# Reshaping a nanobody against a MarR family regulator

The target, a winged helix-turn-helix transcriptional regulator from Streptomyces lincolnensis: MDDIDAPLPPDELGHRVSEVFDLIGALYRRGLRKLEQGEEVEGVSVGVRSVLTLLHRYGPMTVPQMGRVMTLTRQFVQRMVNDALARGWVETTPNPAHQRSSLIRITDEGETVITTILTREHELNRQVGGDLTDAELRACKRVLKEMLRTFDHVEAD

The starting nanobody: EVQLVESGGGVVQPGGSLRLSCAASGSLSSFNLVAWYRQAPGKQRELVALINSLGNTDSADSVKGRFTISRVNAKDTVYLQMNSLRPEDTALYYCYMRRPRGPYRDEYWGQGTLVTVSS

Here is the predicted structure of the unmutated complex.
């Protein structure tokens, strides 16, 4: 008797993972277009929005930490942080004990900016799938985390 | 509902040490930022030290080198080790924890534990 919750054989798992990848690609492209439309509304680039979101979520971070989370180079992230610094939305923590990198923290003005953006996006997200369950969302997140972990160990060449 | 219970406050002489504890009733690992704040009589509440879920710490200039924040997820407990205490460290010390919830943050405060530094 087959168990509906049993792990899939590797070949079947590979096919199902490919279907998830196709959806990820489509979601990414549509999500990026939505974020770009938000740039016109709030006057905040997608890159700066991403920095503010991380700092809003985690509190103070270094540029290398943000780069690892966003899968972007330090140089690219530093440019986004510099833009946010110029707008007064983030600040550095003057701490000589941080020998390799300063901590970046979000300011009260930056919190207001990102909260406005996240509230608008939440209204859009509330329209997604009226019958989705907590169990389905947990399962989806688990699958995505497993895929991310696997690709961290896969060599590019 | 998450509840935060501080302990470890008391009366100590200048130069002494105390360790404050904050026990969380839920899983500590669900909080992205954990901190200690303090409020002295007649002053506004101020940040003392923070630690986030990535392991970053920061502290107020007035306590750098003297106070250390740490977290032990297995015990769902956050600590503040306070060394070289001074009379100006006398205050009510509050545990604070936060985590994101959608566009907002859930924030939790303890009731506070009193630290008195006097001769």
């Amino acid at each position: 008797m087959d168990d509906i919750d049993a792990p899939l054989p590797p070949d079947e798992l590979g096919h199902r993972v490919s279907e998830v990848f196709d959806l990820i690609g489509a979601l990414y492209r549509r999500g990026l277009r939505k974020l770009e439309q938000g740039e016109e509304v709030e006057g905040v680039s997608v890159g700066v929005r991403s920095v503010l979101t991380l700092l809003h979520r985690y509190g103070p971070m270094t540029v290398p930490q943000m780069g690892r989370v966003m899968t972007l180079t330090r140089q690219f992230v530093q440019r986004m942080v510099n833009d946010a610094l110029a707008r007064g939305w983030v600040e550095t923590t003057p701490n000589p004990a941080h020998q390799r990198s300063s901590l970046i923290r979000i300011t009260d003005e930056g919190e207001t900016v990102i909260t406005t953006i996240l509230t608008r996006e939440h209204e859009l997200n509330r329209q997604v799938g009226g019958d989705l369950t907590d169990a389905e969302l947990r399962a989806c997140k688990r699958v995505l985390k497993e895929m991310l972990r696997t690709f961290d160990h896969v060599e590019a060449d | 509902e998450v509840q935060l219970v501080e302990s470890g406050g008391g009366v100590v002489q200048p130069g002494g040490s105390l360790r404050l504890s904050c026990a969380a009733s839920g899983s500590l690992s669900s909080f992205n930022l954990v901190a200690w704040y303090r409020q002295a009589p007649g002053k506004q509440r101020e940040l003392v030290a923070l630690i986030n879920s990535l392991g970053n710490t920061d502290s107020a200039d007035s306590v750098k080198g003297r106070f250390t924040i740490s977290r032990v997820n297995a015990k769902d407990t956050v600590y503040l080790q306070m060394n070289s205490l001074r009379p100006e460290d006398t205050a009510l010390y509050y545990c604070y924890m936060r985590r994101p919830r959608g566009p907002y943050r859930d924030e939790y405060w303890g009731q506070g534990t009193l630290v008195t530094v006097s001769s």

Numbering is sequential along each chain. The target site includes helical residues H56, R57, Y58, Q65, E111, L118, T119 and H122, and loop residues P60, M61 and L103. Every structure and binding outcome here is computed, not measured.

Each mutant changes binder residues in the template, the best design so far.

## D58F and P100I

In CDR2, D58 touches target L103 and forms a salt bridge with target R105. In CDR3, P100 rests on target R57. Could D58F and P100I boost affinity?

Prediction: No, binding likely stays level, and the template stands. F58 keeps the L103 contact without the salt bridge, while I100 adds target H56. Gains and losses may cancel.

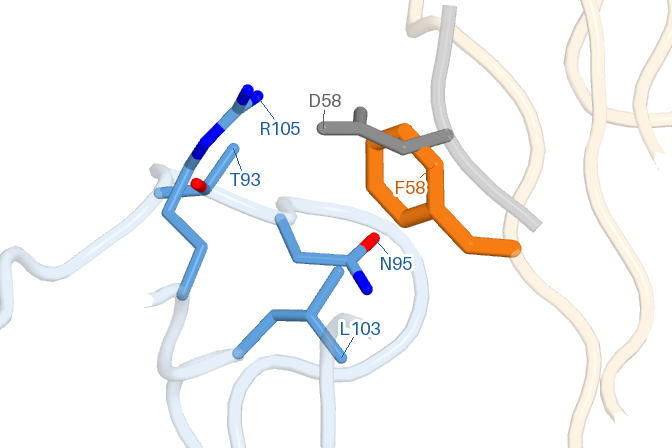
D58F near target L103 and R105, with the old side chain gray, the new one orange and target residues blue. Throughout, dashed lines are the polar contacts of just the one model drawn; some don't hold up in repeat predictions, and the text doesn't count them.

## L54E, P103W, Y104Q and R105Y

CDR2's L54 lies against target Y58 and M61. In CDR3, P103 meets target L118, T119 and H122, Y104 grazes the surface, and R105 touches target H56 and pairs with E111. Do L54E, P103W, Y104Q and R105Y undermine the template?

Prediction: Yes, severely. No reliable pose emerges, and the blame cannot be pinned on any one change.

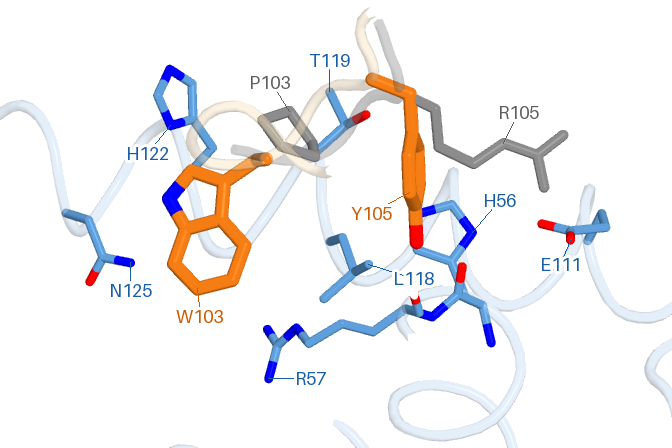
P103W and R105Y, laid onto the template's pose, near target H56, E111, L118 and H122.

## N32G and L50I

CDR1's N32 touches target Y58 and hydrogen-bonds to the R57 backbone. CDR2's L50 sits on target P60. Are N32G and L50I bad news?

Prediction: Yes, binding suffers badly, with no dependable pose. Glycine removes a bonding side chain and isoleucine branches closer to the backbone; either might matter.

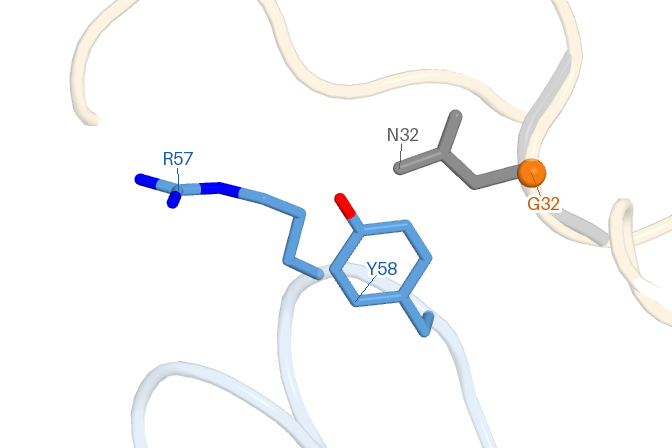
N32G, laid onto the template's pose, beside target R57 and Y58.

## L54H

Could L54H, replacing the leucine on target Y58 and M61, strengthen binding?

Prediction: No, it likely weakens binding greatly. The model finds no convincing pose. This largely nonpolar patch probably suits leucine better than a polar ring.

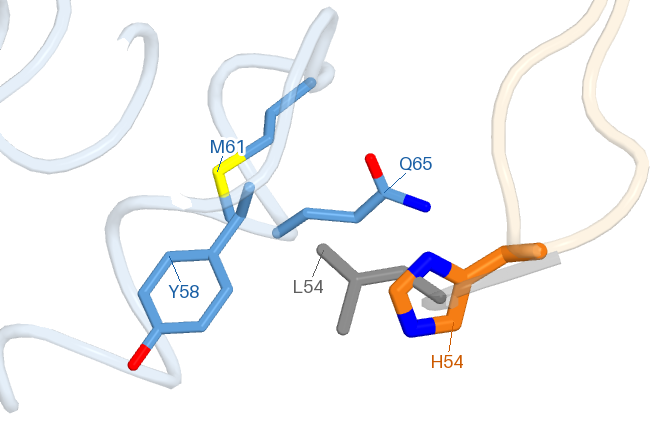
L54H near target Y58, M61 and Q65.

## P100V and G102D

P100 touches target R57, while nearby G102 has no lasting contact. Do P100V and G102D undercut what the template does well?

Prediction: No, they build on it, and this mutant becomes the template. The pose shifts. V100 stays on R57, and D102 forms a salt bridge with that arginine and touches target L118. Binder D58 gains a hydrogen bond to target Q65. The charge pairing plausibly helps, but the changes are not tested separately.

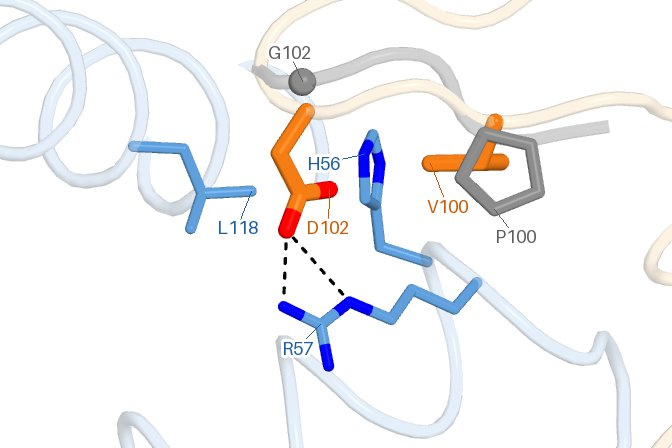
G102D and P100V beside target H56, R57 and L118.

## N52M and N56Q

In CDR2, N52 now rests on target Y58, and N56 on target Q65. Do N52M and N56Q spell trouble?

Prediction: Yes, binding suffers. M52 adds target M61 and Q56 moves to target V69, but the pose shifts and binder L33, L50 and L54 lose contacts. The longer side chains may displace their neighbours.

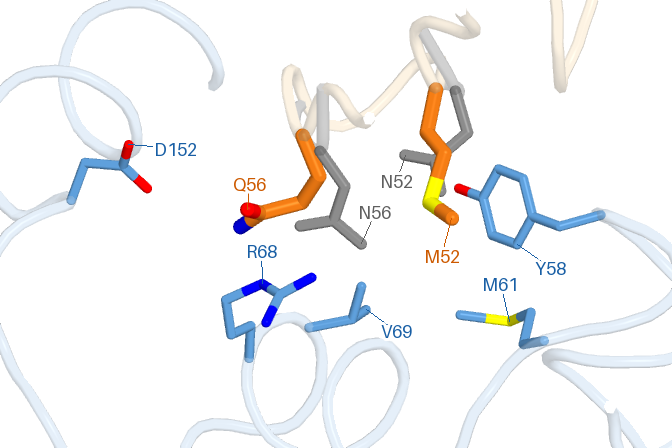
N52M and N56Q, with the old binder laid onto the new pose, near target Y58, M61 and V69.

## L33F

CDR1's L33 touches target Y58. Could L33F tighten binding?

Prediction: No, binding likely holds steady, so the template remains. F33 extends over target G59 and P60, but binder D58 loses its bond to Q65, perhaps offsetting the extra coverage.

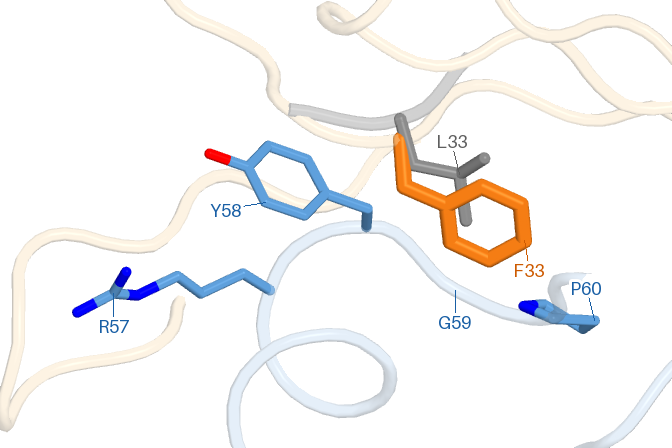
L33F beside target Y58, G59 and P60.

## N32L, S53N, N56E and D58G

N32 and CDR2's S53 only brush target Y58, with N32 also grazing R57. N56 and D58 both meet target Q65, and D58 also touches L103. Do N32L, S53N, N56E and D58G set the template back?

Prediction: Yes, a long way. L32 settles on target R57 and Y58, N53 remains marginal, and E56 forms a salt bridge with target R68. G58, however, holds nothing. Losing that anchor may outweigh the gains, though no change is isolated.

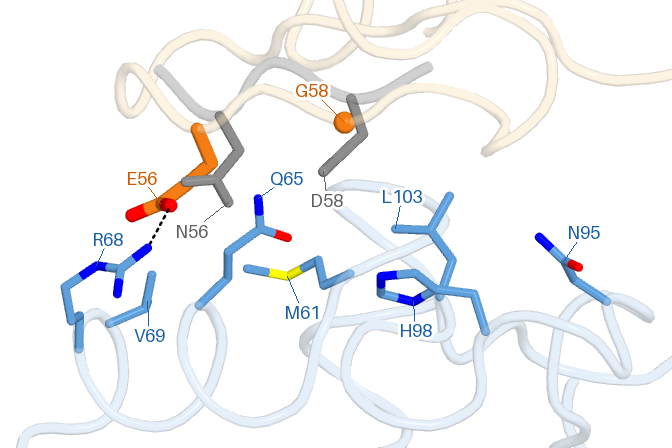
N56E and D58G near target Q65, R68 and L103.

## L54E and D102L

L54 covers target Y58 and M61, while D102 pairs with target R57 and touches L118. Are L54E and D102L bad news?

Prediction: Yes, binding falls. E54 meets target Y58 and V69, and L102 keeps both neighbours but forfeits the salt bridge. Placing charge on a nonpolar patch and removing it beside arginine could both cost something.

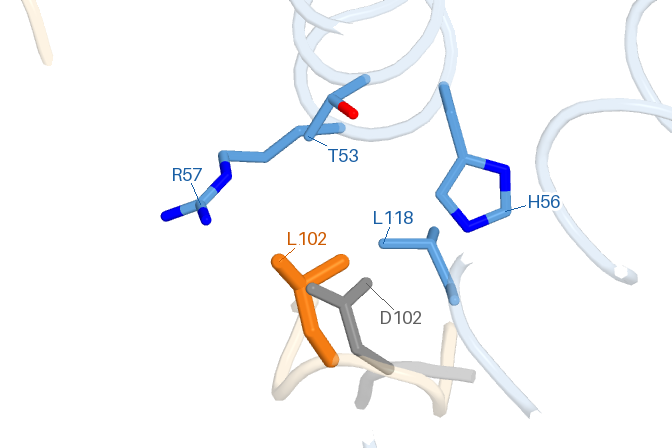
D102L near target R57 and L118.

## N56W

N56 leans on target Q65. Could N56W raise affinity?

Prediction: No, it likely lowers it. W56 spreads across target M61, Q65, R68 and V69, while binder L54 loses M61. That loss also occurs in mutants that fare well, so the contacts do not clearly explain the decline.

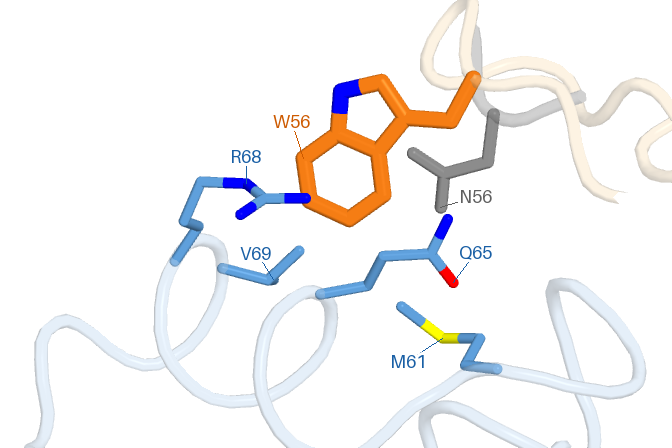
N56W against target M61, Q65, R68 and V69.

## N52D and V100Y

N52 contacts target Y58, and V100 target R57. Do N52D and V100Y undermine the template?

Prediction: Yes, drastically, leaving no trustworthy pose. Burying a charge at 52 or crowding position 100 could be responsible.

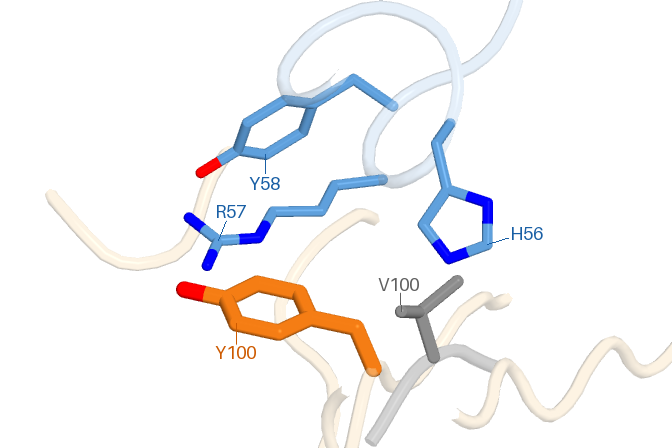
V100Y near target H56, R57 and Y58.

## D102Y

Does D102Y, replacing the aspartate that meets target R57 and L118, hurt binding?

Prediction: Yes, binding suffers. Y102 touches target T53 and L118 but leaves R57, and binder D58 loses its bond to Q65. A bulky ring may disturb the fit while giving up the charge pair.

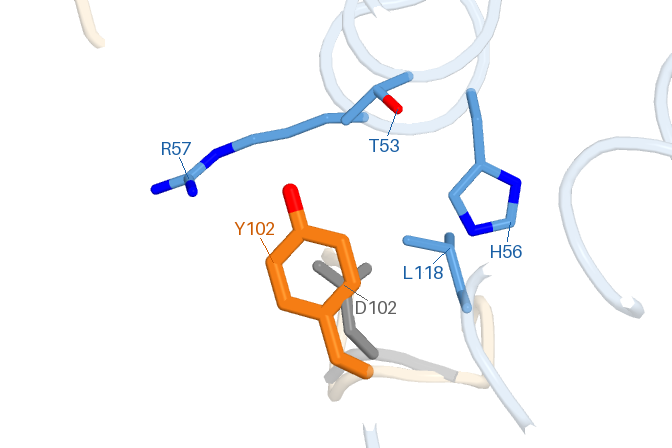
D102Y near target T53, R57 and L118.

## N56I and D102G

N56 touches target Q65, and D102 holds target R57 and L118. Could N56I and D102G improve binding?

Prediction: No, binding likely stays level, and the template stands. I56 keeps Q65, while G102 loses its contacts. Either the salt bridge is dispensable or isoleucine compensates for it.

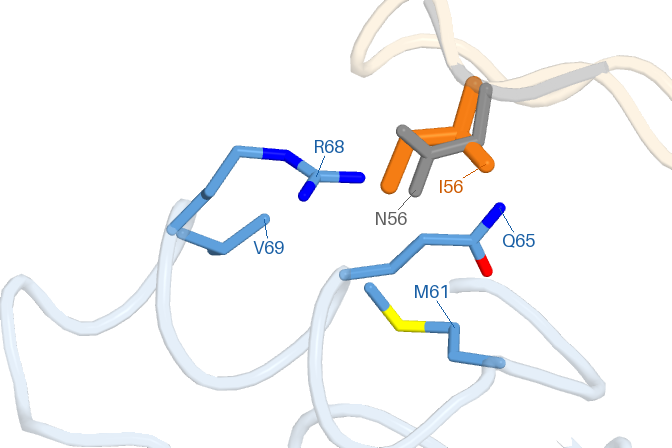
N56I near target M61, Q65 and V69.

## N56I, D102G, Y104F and R105Y

Y104 has no stable partner, and binder R105 touches target H56 and pairs with E111. Do Y104F and R105Y, combined with the previous N56I and D102G, erode the template's binding?

Prediction: No, the mutant keeps pace without replacing the template. I56 and G102 behave as before, F104 reaches target T115, and Y105 lies on H56 and E111. Binder R98 now pairs with E111, possibly covering for the lost arginine.

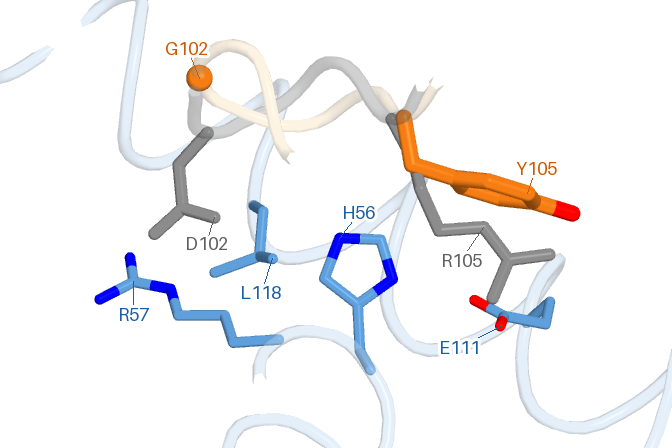
R105Y and D102G near target H56, R57, E111 and L118.

## R105Y

Is R105Y alone, replacing the arginine at target H56 and E111, bad news?

Prediction: No, good news: binding rises, giving a new template. Y105 touches both residues and hydrogen-bonds to E111. The backbone of binder P103 bonds to H56, and Y104 reaches target T115. Tyrosine seems to offer useful packing while retaining a polar partner for glutamate. Its companion changes may have masked this benefit earlier.

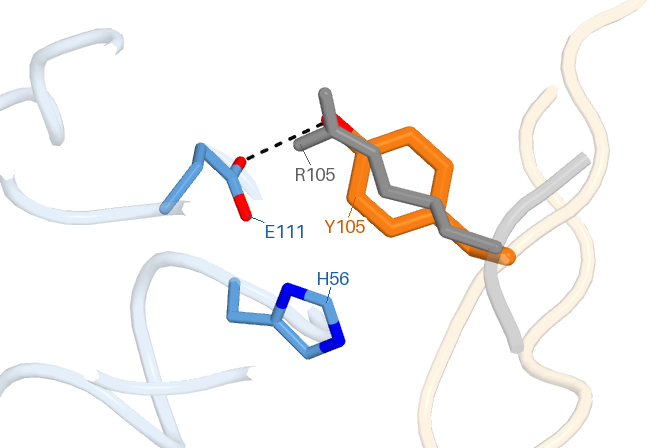
R105Y beside target H56 and E111.

## L33M, N56I, T57I and D58N

L33 touches target Y58, N56 rests on Q65, CDR2's T57 skims Q65, and D58 now contacts only target L103. Could L33M, N56I, T57I and D58N boost affinity?

Prediction: Yes, they likely do, and this becomes the template. M33 adds target G59, I56 keeps Q65, and I57 stays peripheral. N58 retains L103 and hydrogen-bonds to Q65 and the P60 backbone, while binder R98 engages target H56 and E111. Unlike aspartate, asparagine can donate a hydrogen bond to a backbone carbonyl, which may help, but the credit belongs to the set.

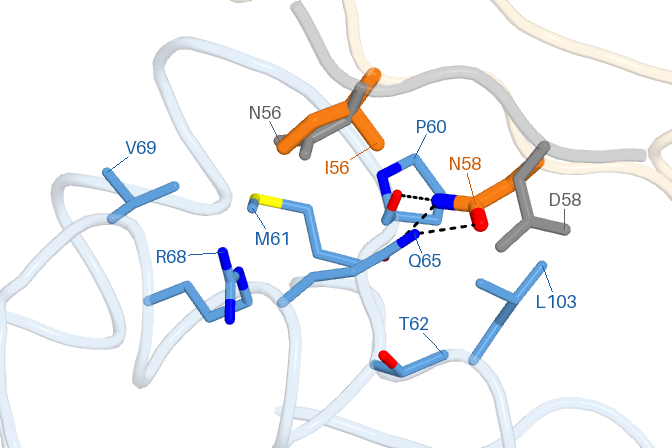
D58N and N56I near target P60, Q65 and L103.

## N58G, V100I, D102T and P103E

N58 holds target P60, Q65 and L103. V100 touches target H56 and R57, D102 meets R57 and L118, and P103 covers L118, T119 and H122. Do N58G, V100I, D102T and P103E undo the template's strengths?

Prediction: Yes, they weaken it. G58 scarcely reaches L103, I100 keeps only R57, and T102 moves to H122. E103 leaves H122, although its backbone bonds to H56. Binder R98 also loses its salt bridge with E111. The combined loss of polar contacts probably matters.

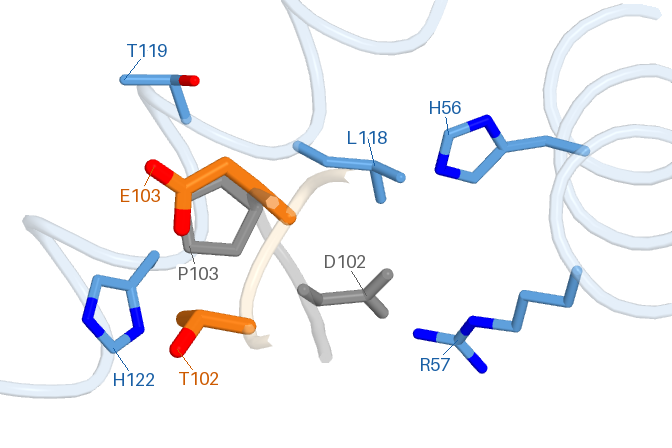
P103E and D102T near target R57, L118, T119 and H122.

## M33Y

M33 lies on target Y58 and G59. Is M33Y a problem for binding?

Prediction: No, it is neutral, so the template stays. Y33 adds target P60 without apparent benefit, much as phenylalanine did.

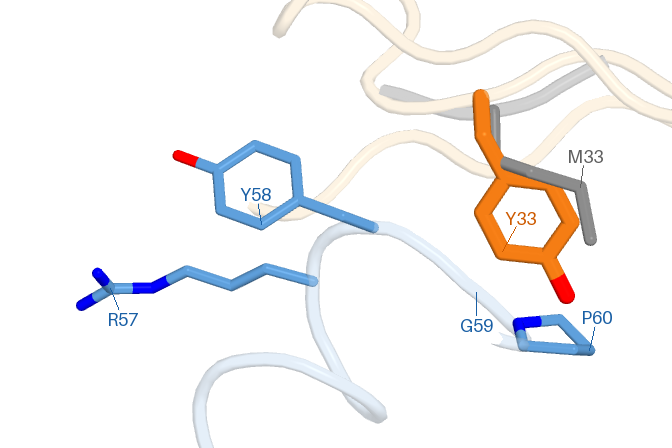
M33Y beside target Y58, G59 and P60.

## What this target wants

The best design carries L33M, N56I, T57I, D58N, P100V, G102D and R105Y. It has a confidently modelled interface and is predicted to bind far better than the start.

Its sequence: EVQLVESGGGVVQPGGSLRLSCAASGSLSSFNMVAWYRQAPGKQRELVALINSLGIINSADSVKGRFTISRVNAKDTVYLQMNSLRPEDTALYYCYMRRVRDPYYDEYWGQGTLVTVSS

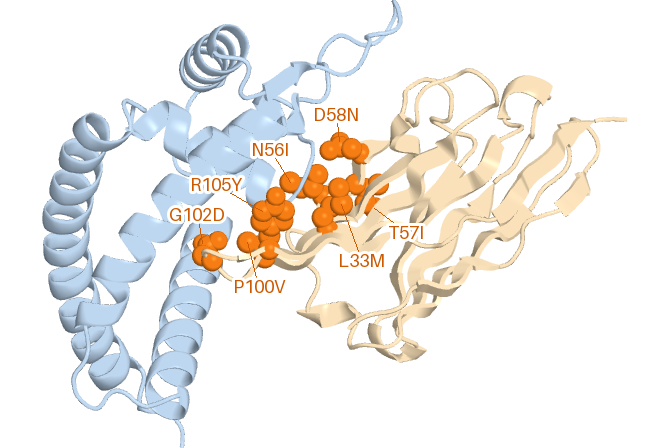
The final complex, with the target pale blue, the binder pale orange and side chains that differ from the start as orange spheres.

Around target Y58 and the adjoining loop, the predictions favor nonpolar side chains at binder positions 33, 50 and 54, with asparagine at 52. Leucine at 54 looks especially worth keeping, whereas aromatics at 33 bring no clear gain. Near target Q65, they favor isoleucine at 56 and an asparagine at 58 that can hydrogen-bond.

In CDR3, they favor compact V100 and acidic D102 at target R57, although glycine at 102 is tolerated alongside I56. P103 covers target L118, T119 and H122, R98 pairs with E111, and Y105 lies on H56 and T115. That tyrosine is the only change predicted to help when tested alone.

The predictions argue against histidine at 54, tryptophan at 56 and tyrosine at 102. Glutamate at 54, glycine at 58, tyrosine at 100 and replacements of N32, N52 or P103 are also suspect, though tested only in combination. Touching more of this target does not by itself improve predicted binding.